On this target, one helix arginine stands out: in the starting model, two acids and a serine of the binder all converge on it. The target is the large ribosomal subunit protein uL10 from Clostridiaceae, possibly a single domain of it, and the binder is a 65-residue minibinder built around two helices.

Target sequence: MSNSIREQKEQVVSEIKELINASKSLVVVNYQGINVEDDTALRKTMRENNVQYKVLKNTMVELAMADRDAEAFKAFLDGPNAFAFGEDEVTAAKLIKTFMTEKKKLEIKGGFVDGHVYGADEIKALADMPSKEELIAKLLGSMQNPISKVVRVLHALSPSTKFTYMVKALADQKAEAGEA
Starting binder sequence: GNHHHHHDDEDIEKLKEQLKLLYRLLIFLRMQKKKSDDDDDRRELRSLIDDTEEEIEEVKRKLRQ

In silico complex, binder last:
Amino acid sequence: MSNSIREQKEQVVSEIKELINASKSLVVVNYQGINVEDDTALRKTMRENNVQYKVLKNTMVELAMADRDAEAFKAFLDGPNAFAFGEDEVTAAKLIKTFMTEKKKLEIKGGFVDGHVYGADEIKALADMPSKEELIAKLLGSMQNPISKVVRVLHALSPSTKFTYMVKALADQKAEAGEA
Amino acid sequence: GNHHHHHDDEDIEKLKEQLKLLYRLLIFLRMQKKKSDDDDDRRELRSLIDDTEEEIEEVKRKLRQ
């Protein structure tokens, strides 16, 4: 089938839209300065974890994102970018941050996760996401969070019943002791 | 970060750590809300998300001072 240049671009945009729709997370990284050996290792790790890691033209990704409530995403589309598409919310960000830490290469620009645009700091926080139980424990230990909020979060996230009772007991002890 | 040997440097670091915790909480709440089919749970999750977003904006405001 013969395609015009416009039709070829429309096909690329359509393929990117399908990839976005099939993915729970999209992380944007600047790949400038990565060497061949590190790039090969990164791509192998991505493939092993079902993360599609692609260098795409920023203008094609912008067009593919045009149907989304994602205006803030455009700010990431400058410079030499690669795009990591994950099947879950966390894996792509985690792999990229681990690689950044070990190789001192790549720069997280931001991402689009479950319909929300996140900046670089948010994607880095997602990459080091603790378990739900650990998060709740950290909230309980924080002086900035009232115990009533921690109990509401516990209910909303529905960790295991055993963990729920333990956290509630600790929260009650904290309230009685008046300690944070 | 610590930029000067002022009380503000310790407060800034604590605020940055709190902001990171709030981002993680926000992301978990949004993921859980998307998975939830129960209207009461979704309503409570929306309330918690709104509260967390307000806390994030307050921490950002403090970091700008």
């Amino acid at each position: 089938m013969s395609n015009s240049i416009r039709e070829q671009k429309e096909q690329v945009v359509s393929e990117i839209k399908e990839l976005i729709n099939a993915s729970k997370s999209l992380v944007v990284v600047n790949y400038q300065g990565i060497n061949v050996e590190d790039d090969t290792a990164l791509r192998k790790t991505m493939r092993e974890n079902n993360v599609q890691y692609k260098v795409l033209k920023n203008t094609m990704v912008e067009l593919a994102m045009a149907d989304r409530d994602a205006e803030a995403f455009k700010a990431f589309l400058d410079g030499p970018n690669a795009f990591a598409f994950g099947e879950d919310e966390v894996t792509a960000a985690k792999l990229i941050k681990t690689f950044m830490t070990e190789k001192k290469k790549l720069e997280i620009k931001g991402g689009f996760v479950d319909g929300h645009v996140y900046g670089a700091d948010e994607i880095k926080a997602l990459a080091d996401m603790p378990s739900k139980e650990e998060l709740i424990a950290k909230l309980l230990g924080s002086m900035q969070n009232p115990i009533s909020k921690v109990v509401r979060v516990l209910h909303a996230l529905s960790p295991s019943t055993k963990f729920t009772y333990m956290v509630k007991a600790l929260a009650d002890q904290k309230a009685e002791a008046g300690e944070a | 970060g610590n930029h000067h040997h002022h009380h503000d440097d310790e407060d800034i670091e604590k605020l940055k750590e709190q902001l990171k915790l709030l981002y993680r909480l926000l992301i978990f709440l949004r993921m859980q809300k998307k998975k939830s089919d129960d209207d009461d749970d979704r309503r409570e999750l929306r309330s918690l998300i709104d509260d967390t977003e307000e806390e994030i904006e307050e921490v950002k405001r403090k970091l700008r001072q």

That arginine is the target's R152, met by the binder's E44, S47 and D51 from helix 2. Close by, E55 pairs with the target's K149, and L48 lies against R152 and V153. Helix 1 covers the rest: L21, L25 and F28 fill a greasy groove around L135 and L139, R24 reaches the loop at M129 and P130, and R30 meets H116 and Y118. No experiment stands behind any of this: the structures are computed, and so is every effect on binding.

Each mutant below is compared with the running best, which at first is the starting binder.

Is the D51→E mutant worse at binding the target than the running best?
Prediction: No, it is better. Position 51, on helix 2, forms a salt bridge with the target's R152 before and after the mutation. Glutamate keeps the negative charge on a slightly longer side chain, which may suit the arginine better, though the contacts barely show why. Far away, binder K34 also gains a hydrogen bond to the backbone of D114. E51 is carried forward.

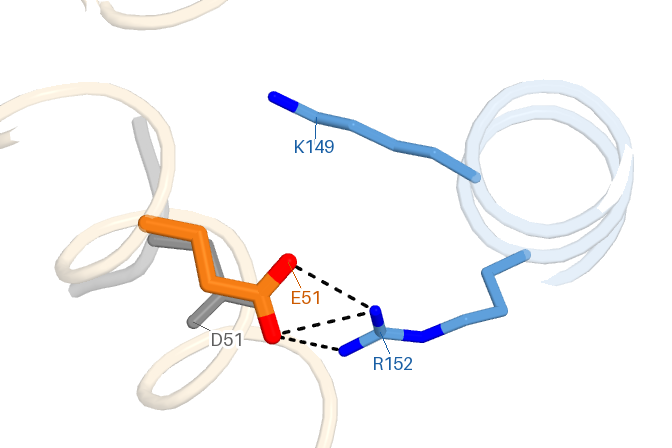
D51→E beside target residues K149 and R152, with the old side chain in gray, the new one in orange and the target in blue. Throughout, dashed lines are the polar contacts of just the one model drawn; the description keeps to bonds found in a majority of the models.

I would like to know how the R30→Q mutant compares with the running best in its affinity for the target.
Prediction: It falls far short of the running best. R30, on helix 1, lies against the target's H116 and Y118. The model cannot place Q30 reliably, so its new contacts are unknown. Glutamine is shorter and uncharged, and probably covers this pair less well. R30 stays.

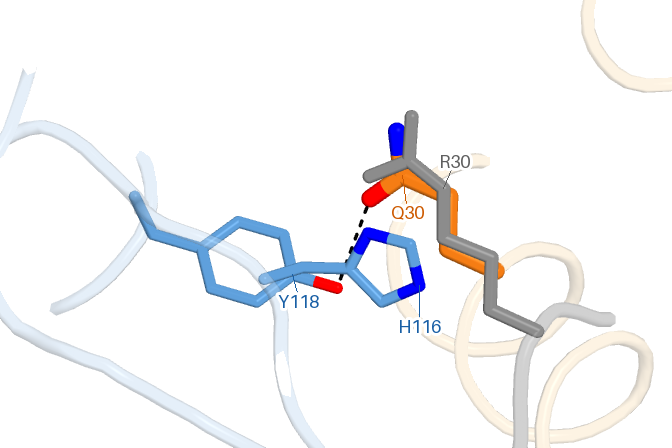
R30→Q near target residues H116 and Y118.

True or false: with L21→W, the binder no longer binds the target as well as the running best.
Prediction: True, it binds less well. L21, on helix 1, nestles against the target's L135, K138 and L139. W21 keeps L135 and K138 and adds P130, but loses L139. The likely reason is size: the bulky indole seems to fit this spot less neatly than leucine. L21 stays.

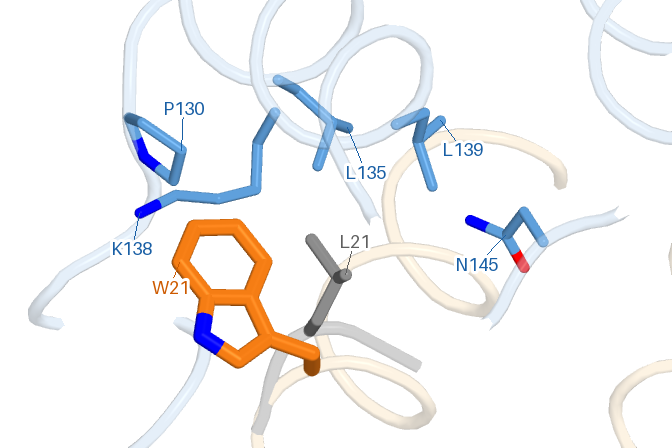
L21→W among target residues P130, L135, K138, L139 and N145.

Report the expected binding outcome of L48→K relative to the running best.
Prediction: Likely impaired, and by a wide margin. L48, on helix 2, rests on the target's R152 and V153. K48 has no dependable position in the model. Lysine brings a positive charge to a patch that already holds K149 and R152, so repulsion is a reasonable inference. L48 stays.

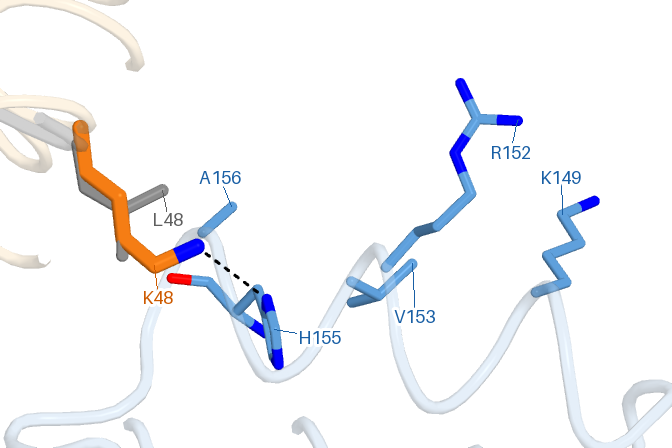
L48→K near target residues K149, R152, V153, H155 and A156.

Would L45→Y + L48→M + E55→S disrupt binding to the target?
Prediction: Yes, binding is badly disrupted. All three positions are on helix 2. Before, L45 touches the target's A156, L48 covers R152 and V153, and E55 pairs with K149. None of the replacements can be placed with confidence. Serine has no charge to offer K149, which may contribute, but the three mutations come together and the loss cannot be divided among them. None is kept.

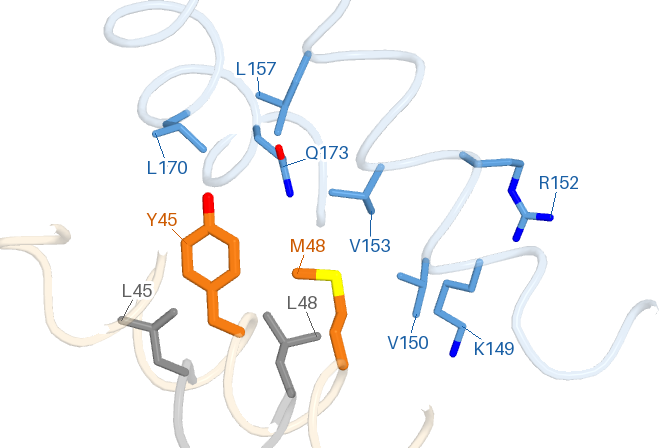
L45→Y and L48→M near target residues K149, V150, R152, V153, L157, L170 and Q173.

Is the binding of the binder to the target lower or higher after Q18→R + R24→Q?
Prediction: Higher, by a large step. Both positions are on helix 1. Q18 touches the target's Q144, while R18 hydrogen-bonds to N145. R24 has a salt bridge with D128 but sits close to the like-charged K138; Q24 gives up both, and its side chain hydrogen-bonds to the backbone of A125 and D128 while still touching M129 and P130. Relief from K138 may help, but this pair does not show which mutation matters more. Both are carried forward.

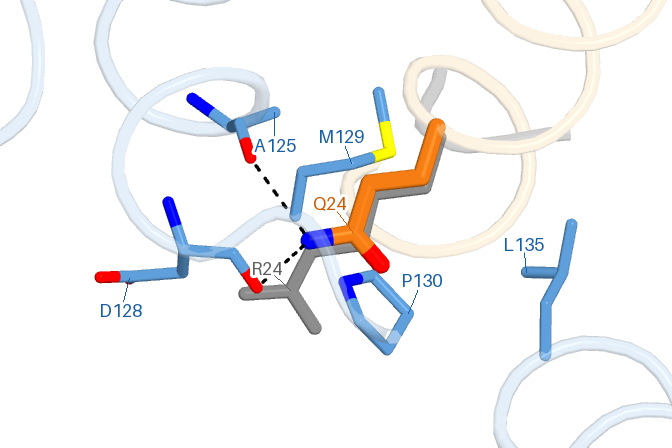
R24→Q near target residues A125, D128, M129, P130 and L135.

Is the L25→V + R30→E + E51→M mutant worse at binding the target than the running best?
Prediction: Yes, it is much worse. L25 fills space beside the target's L135, L139 and V153, R30 covers H116 and Y118, and E51 pairs with R152. The model gives no trustworthy placement for any of the three new side chains. Methionine cannot form a salt bridge with R152, a plausible part of the loss, but the mutations are not separated. The running best is unchanged.

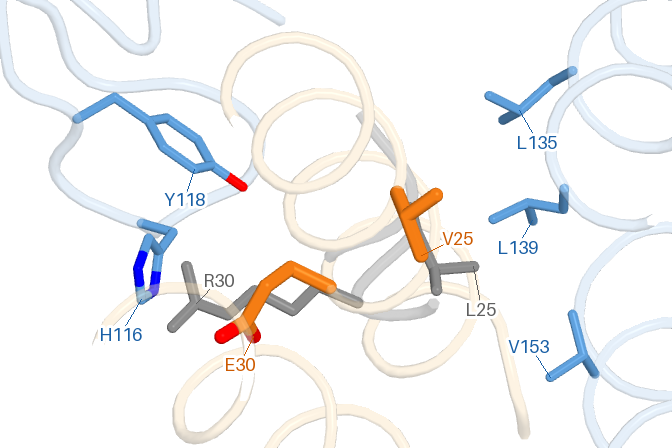
L25→V and R30→E near target residues H116, Y118, L135, L139 and V153.

How does the K14→Q mutant compare with the running best in its affinity for the target?
Prediction: It matches the running best closely. Position 14, near the start of helix 1, has no lasting contact with the target as lysine or as glutamine, so a neutral result is unsurprising. The hydrogen bond from R18 to N145 disappears in this model, apparently at little cost. The mutation is not carried forward.

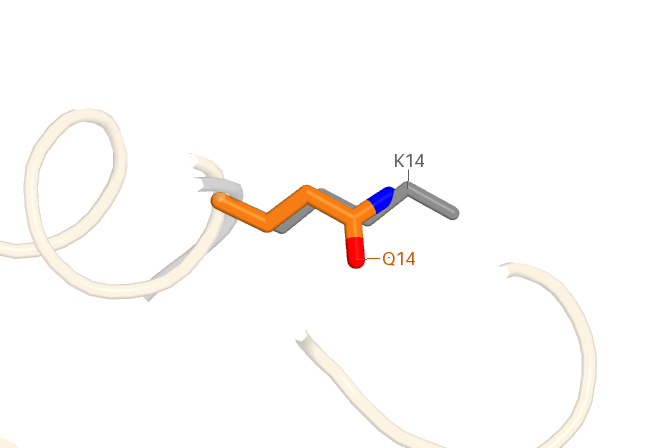
K14→Q, with no target residue close enough to be drawn.

True or false: with R30→E + K34→R + E51→Q, the binder no longer binds the target as well as the running best.
Prediction: True, it binds far less well. R30 covers the target's H116 and Y118, K34 has a salt bridge with D114, and E51 has one with R152. None of the new side chains is placed reliably. Glutamine at 51 lacks the charge to pair with R152, which may weaken that end, but the shares of the three cannot be told apart. None is kept.

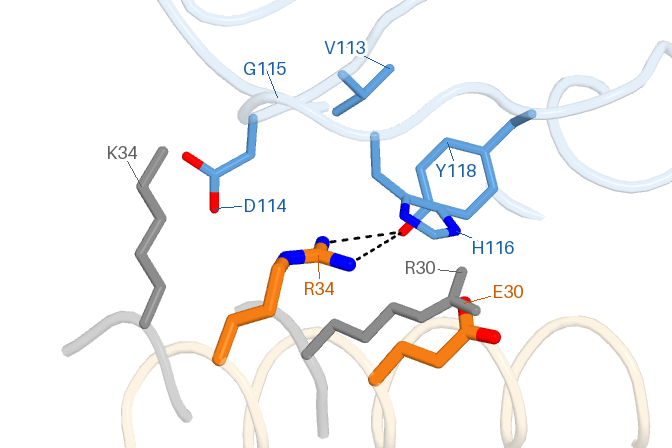
R30→E and K34→R near target residues V113, D114, G115, H116 and Y118.

Report the expected binding outcome of L26→I + I27→L relative to the running best.
Prediction: Likely impaired. These neighbors on helix 1 trade identities. L26 only grazes the target's E122, and I26 loses even that. At 27, both isoleucine and leucine touch Y118, L126 and M129. With the main contacts intact, the drop is not really explained; a slightly poorer fit of the branched side chains is one guess. The running best is unchanged.

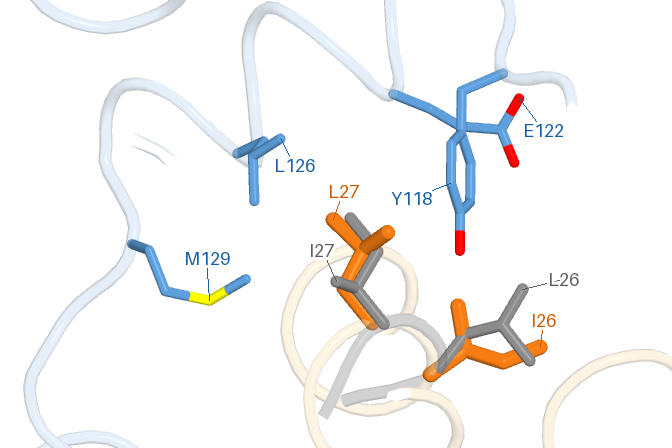
L26→I and I27→L near target residues Y118, E122, L126 and M129.

Would Q24→L disrupt binding to the target?
Prediction: Yes, binding is strongly disrupted. L24 still touches the target's A125, M129 and P130, but the side-chain hydrogen bonds from Q24 to the backbone of A125 and D128 are gone. Leucine is similar in size but cannot make them, so the polar group is the likely difference. Q24 stays.

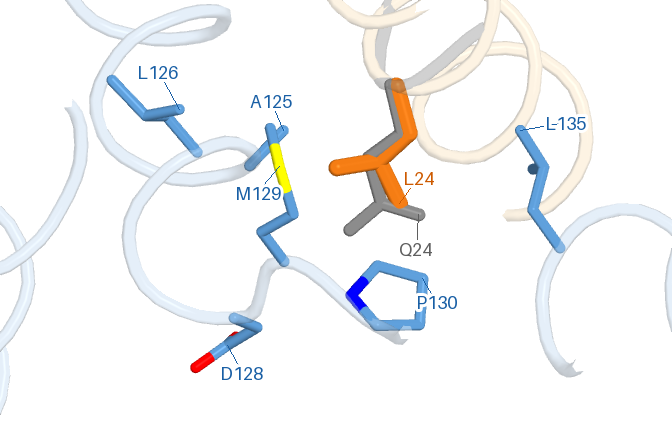
Q24→L near target residues A125, L126, D128, M129, P130 and L135.

Is the binding of the binder to the target lower or higher after L25→N?
Prediction: Lower. L25 fills space beside the target's L135, L139 and V153; N25 only brushes L135. A small polar side chain probably suits this greasy pocket poorly. L21 also loses L135 and K138, while new contacts from F28 to I136 and from D41 to H155 do not make up for it. L25 stays.

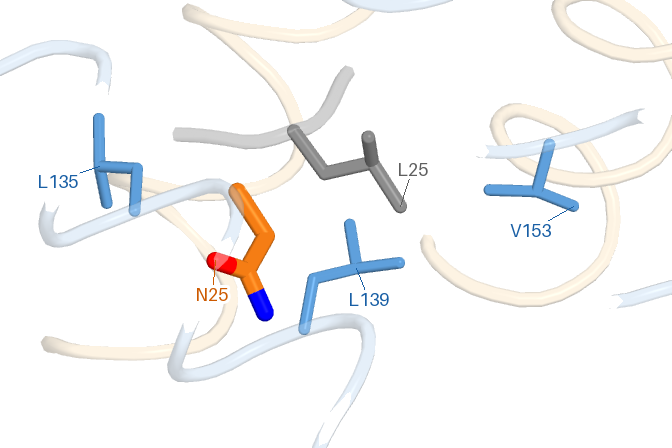
L25→N near target residues L135, L139 and V153.

Is the M31→A mutant worse at binding the target than the running best?
Prediction: Yes, it is worse. M31, on helix 1, lies against the target's E89. A31 makes only faint contact with E89 and D114. Alanine is much smaller, so lost coverage is the simplest explanation. M31 stays.

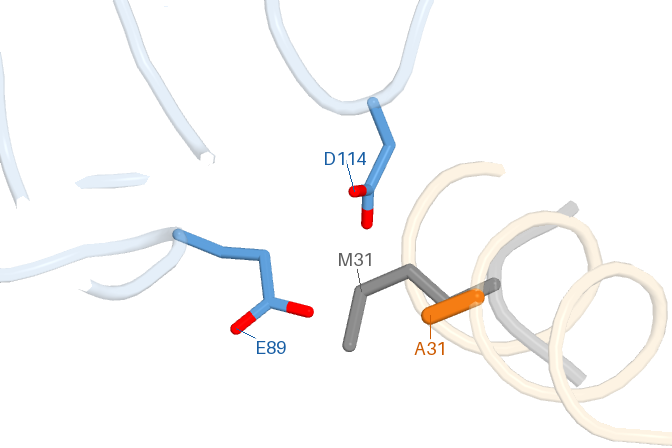
M31→A near target residues E89 and D114.

How does the I27→A + K34→Y mutant compare with the running best in its affinity for the target?
Prediction: It falls short of the running best. I27 is well seated on the target's Y118, L126 and M129, whereas A27 only skims them. Y34 still touches D114 but loses K34's salt bridge and hydrogen bond. R30 gains a salt bridge with E122, which does not rescue the design. Lost bulk at 27 and lost charge at 34 are both plausible causes, and they are not separated here. Neither mutation is kept.

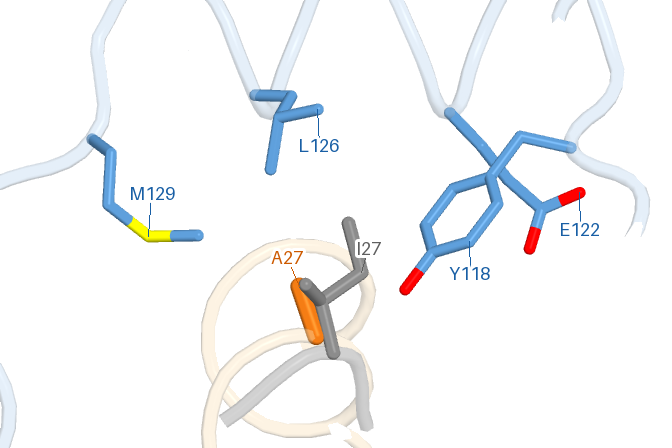
I27→A near target residues Y118, E122, L126 and M129.

True or false: with L29→N + L45→S, the binder no longer binds the target as well as the running best.
Prediction: True, it binds far less well. Position 29 hardly meets the target's L157 with either side chain. L45 covers A156, which S45 only grazes. Contacts from L21 and L25 to L135, and from F28 to P130, also vanish. Both mutations swap a greasy side chain for a polar one, a likely handicap, but which costs more is unclear. Neither is kept.

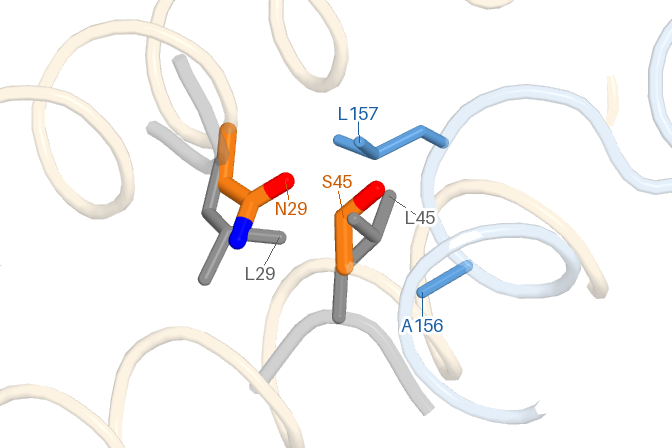
L29→N and L45→S near target residues A156 and L157.

Report the expected binding outcome of F28→L relative to the running best.
Prediction: Likely comparable. F28, on helix 1, touches the target's M129, P130, S131, K132, L135 and L157; L28 keeps only M129 and L135. The contact list alone would suggest a loss, so the contacts don't explain this result. Perhaps the aromatic ring adds little here. F28 stays in the running best.

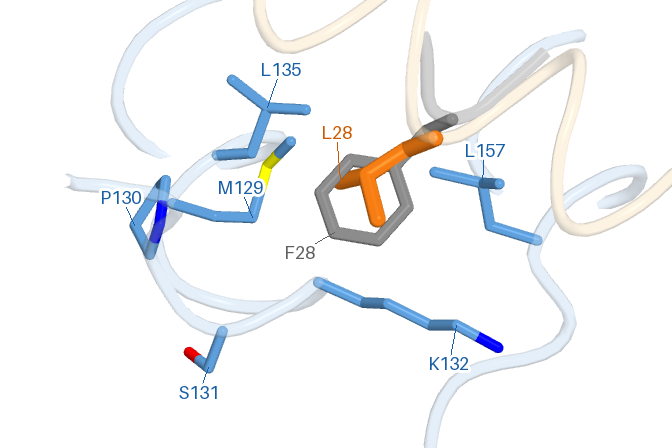
F28→L near target residues M129, P130, S131, K132, L135 and L157.

Would F28→R + Q32→E + K34→T disrupt binding to the target?
Prediction: No, it enhances binding. R28 still touches the target's M129, K132, L135 and L157, and its side chain hydrogen-bonds to the backbone of P130. E32 turns a hydrogen bond with K132 into a salt bridge. T34 gives up the salt bridge with D114 but keeps a hydrogen bond to it. The new charge pairing at K132 is a plausible help, though the three gains and losses are not separated. All three mutations are carried forward.

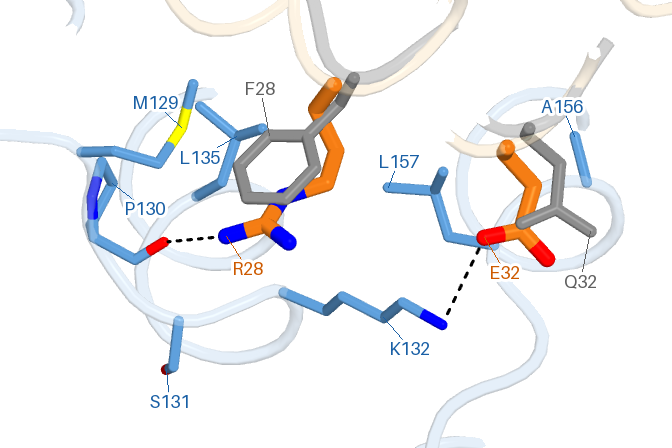
F28→R and Q32→E near target residues M129, P130, S131, K132, L135, A156 and L157.

Is the binding of the binder to the target lower or higher after R30→E?
Prediction: Lower. R30 touches the target's H116 and Y118 and hydrogen-bonds to Y118; E30 touches only H116. T34 also loses its hydrogen bond to D114. Like glutamine, glutamate is shorter than arginine and lacks its positive charge, which fits the losses seen with both. R30 stays.

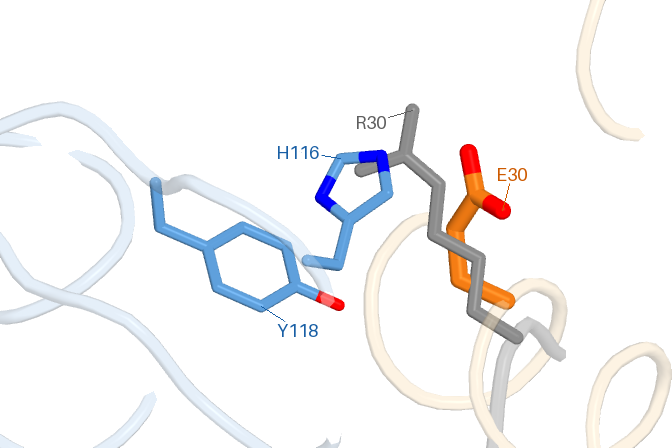
R30→E near target residues H116 and Y118.

The overall best is therefore the starting binder with Q18→R, R24→Q, F28→R, Q32→E, K34→T and D51→E, and it is predicted to bind far better than the start.

Final binder sequence: GNHHHHHDDEDIEKLKERLKLLYQLLIRLRMEKTKSDDDDDRRELRSLIDETEEEIEEVKRKLRQ

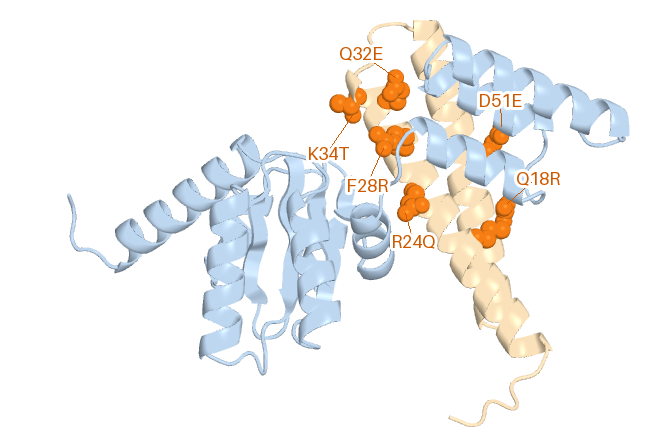
The whole final complex, with the target in pale blue, the binder in pale orange and the side chains that differ from the start as orange spheres.

What do the predictions favor against this target? On helix 1, they favor arginine at 30, facing H116 and Y118: glutamine and glutamate each lose when tried alone. At 24 they favor glutamine, whose side chain can hydrogen-bond to the backbone of A125 and D128; leucine makes the greasy contacts without those bonds and does much worse. Leucine suits 21 and 25 beside L135 and L139, where tryptophan and asparagine respectively fall short, and methionine at 31 outdoes alanine. Isoleucine at 27 looks useful, but it is only tested alongside other changes.

On helix 2, they favor leucine at 48 and an acid at 51, with glutamate ahead of aspartate, to meet R152. Leucine at 45 and glutamate at 55 look worth keeping, though their replacements are only tried in combination.

Some positions are more forgiving. Position 28 accepts phenylalanine or leucine about equally, and arginine there belongs to a winning trio with glutamate at 32 and threonine at 34, whose separate shares remain unknown. Position 14 hardly matters.

The things to avoid are lysine at 48 beside K149 and R152, a purely greasy side chain at 24, a polar one at 25, and loss of the acid at 51, the last suspected only from combined mutations.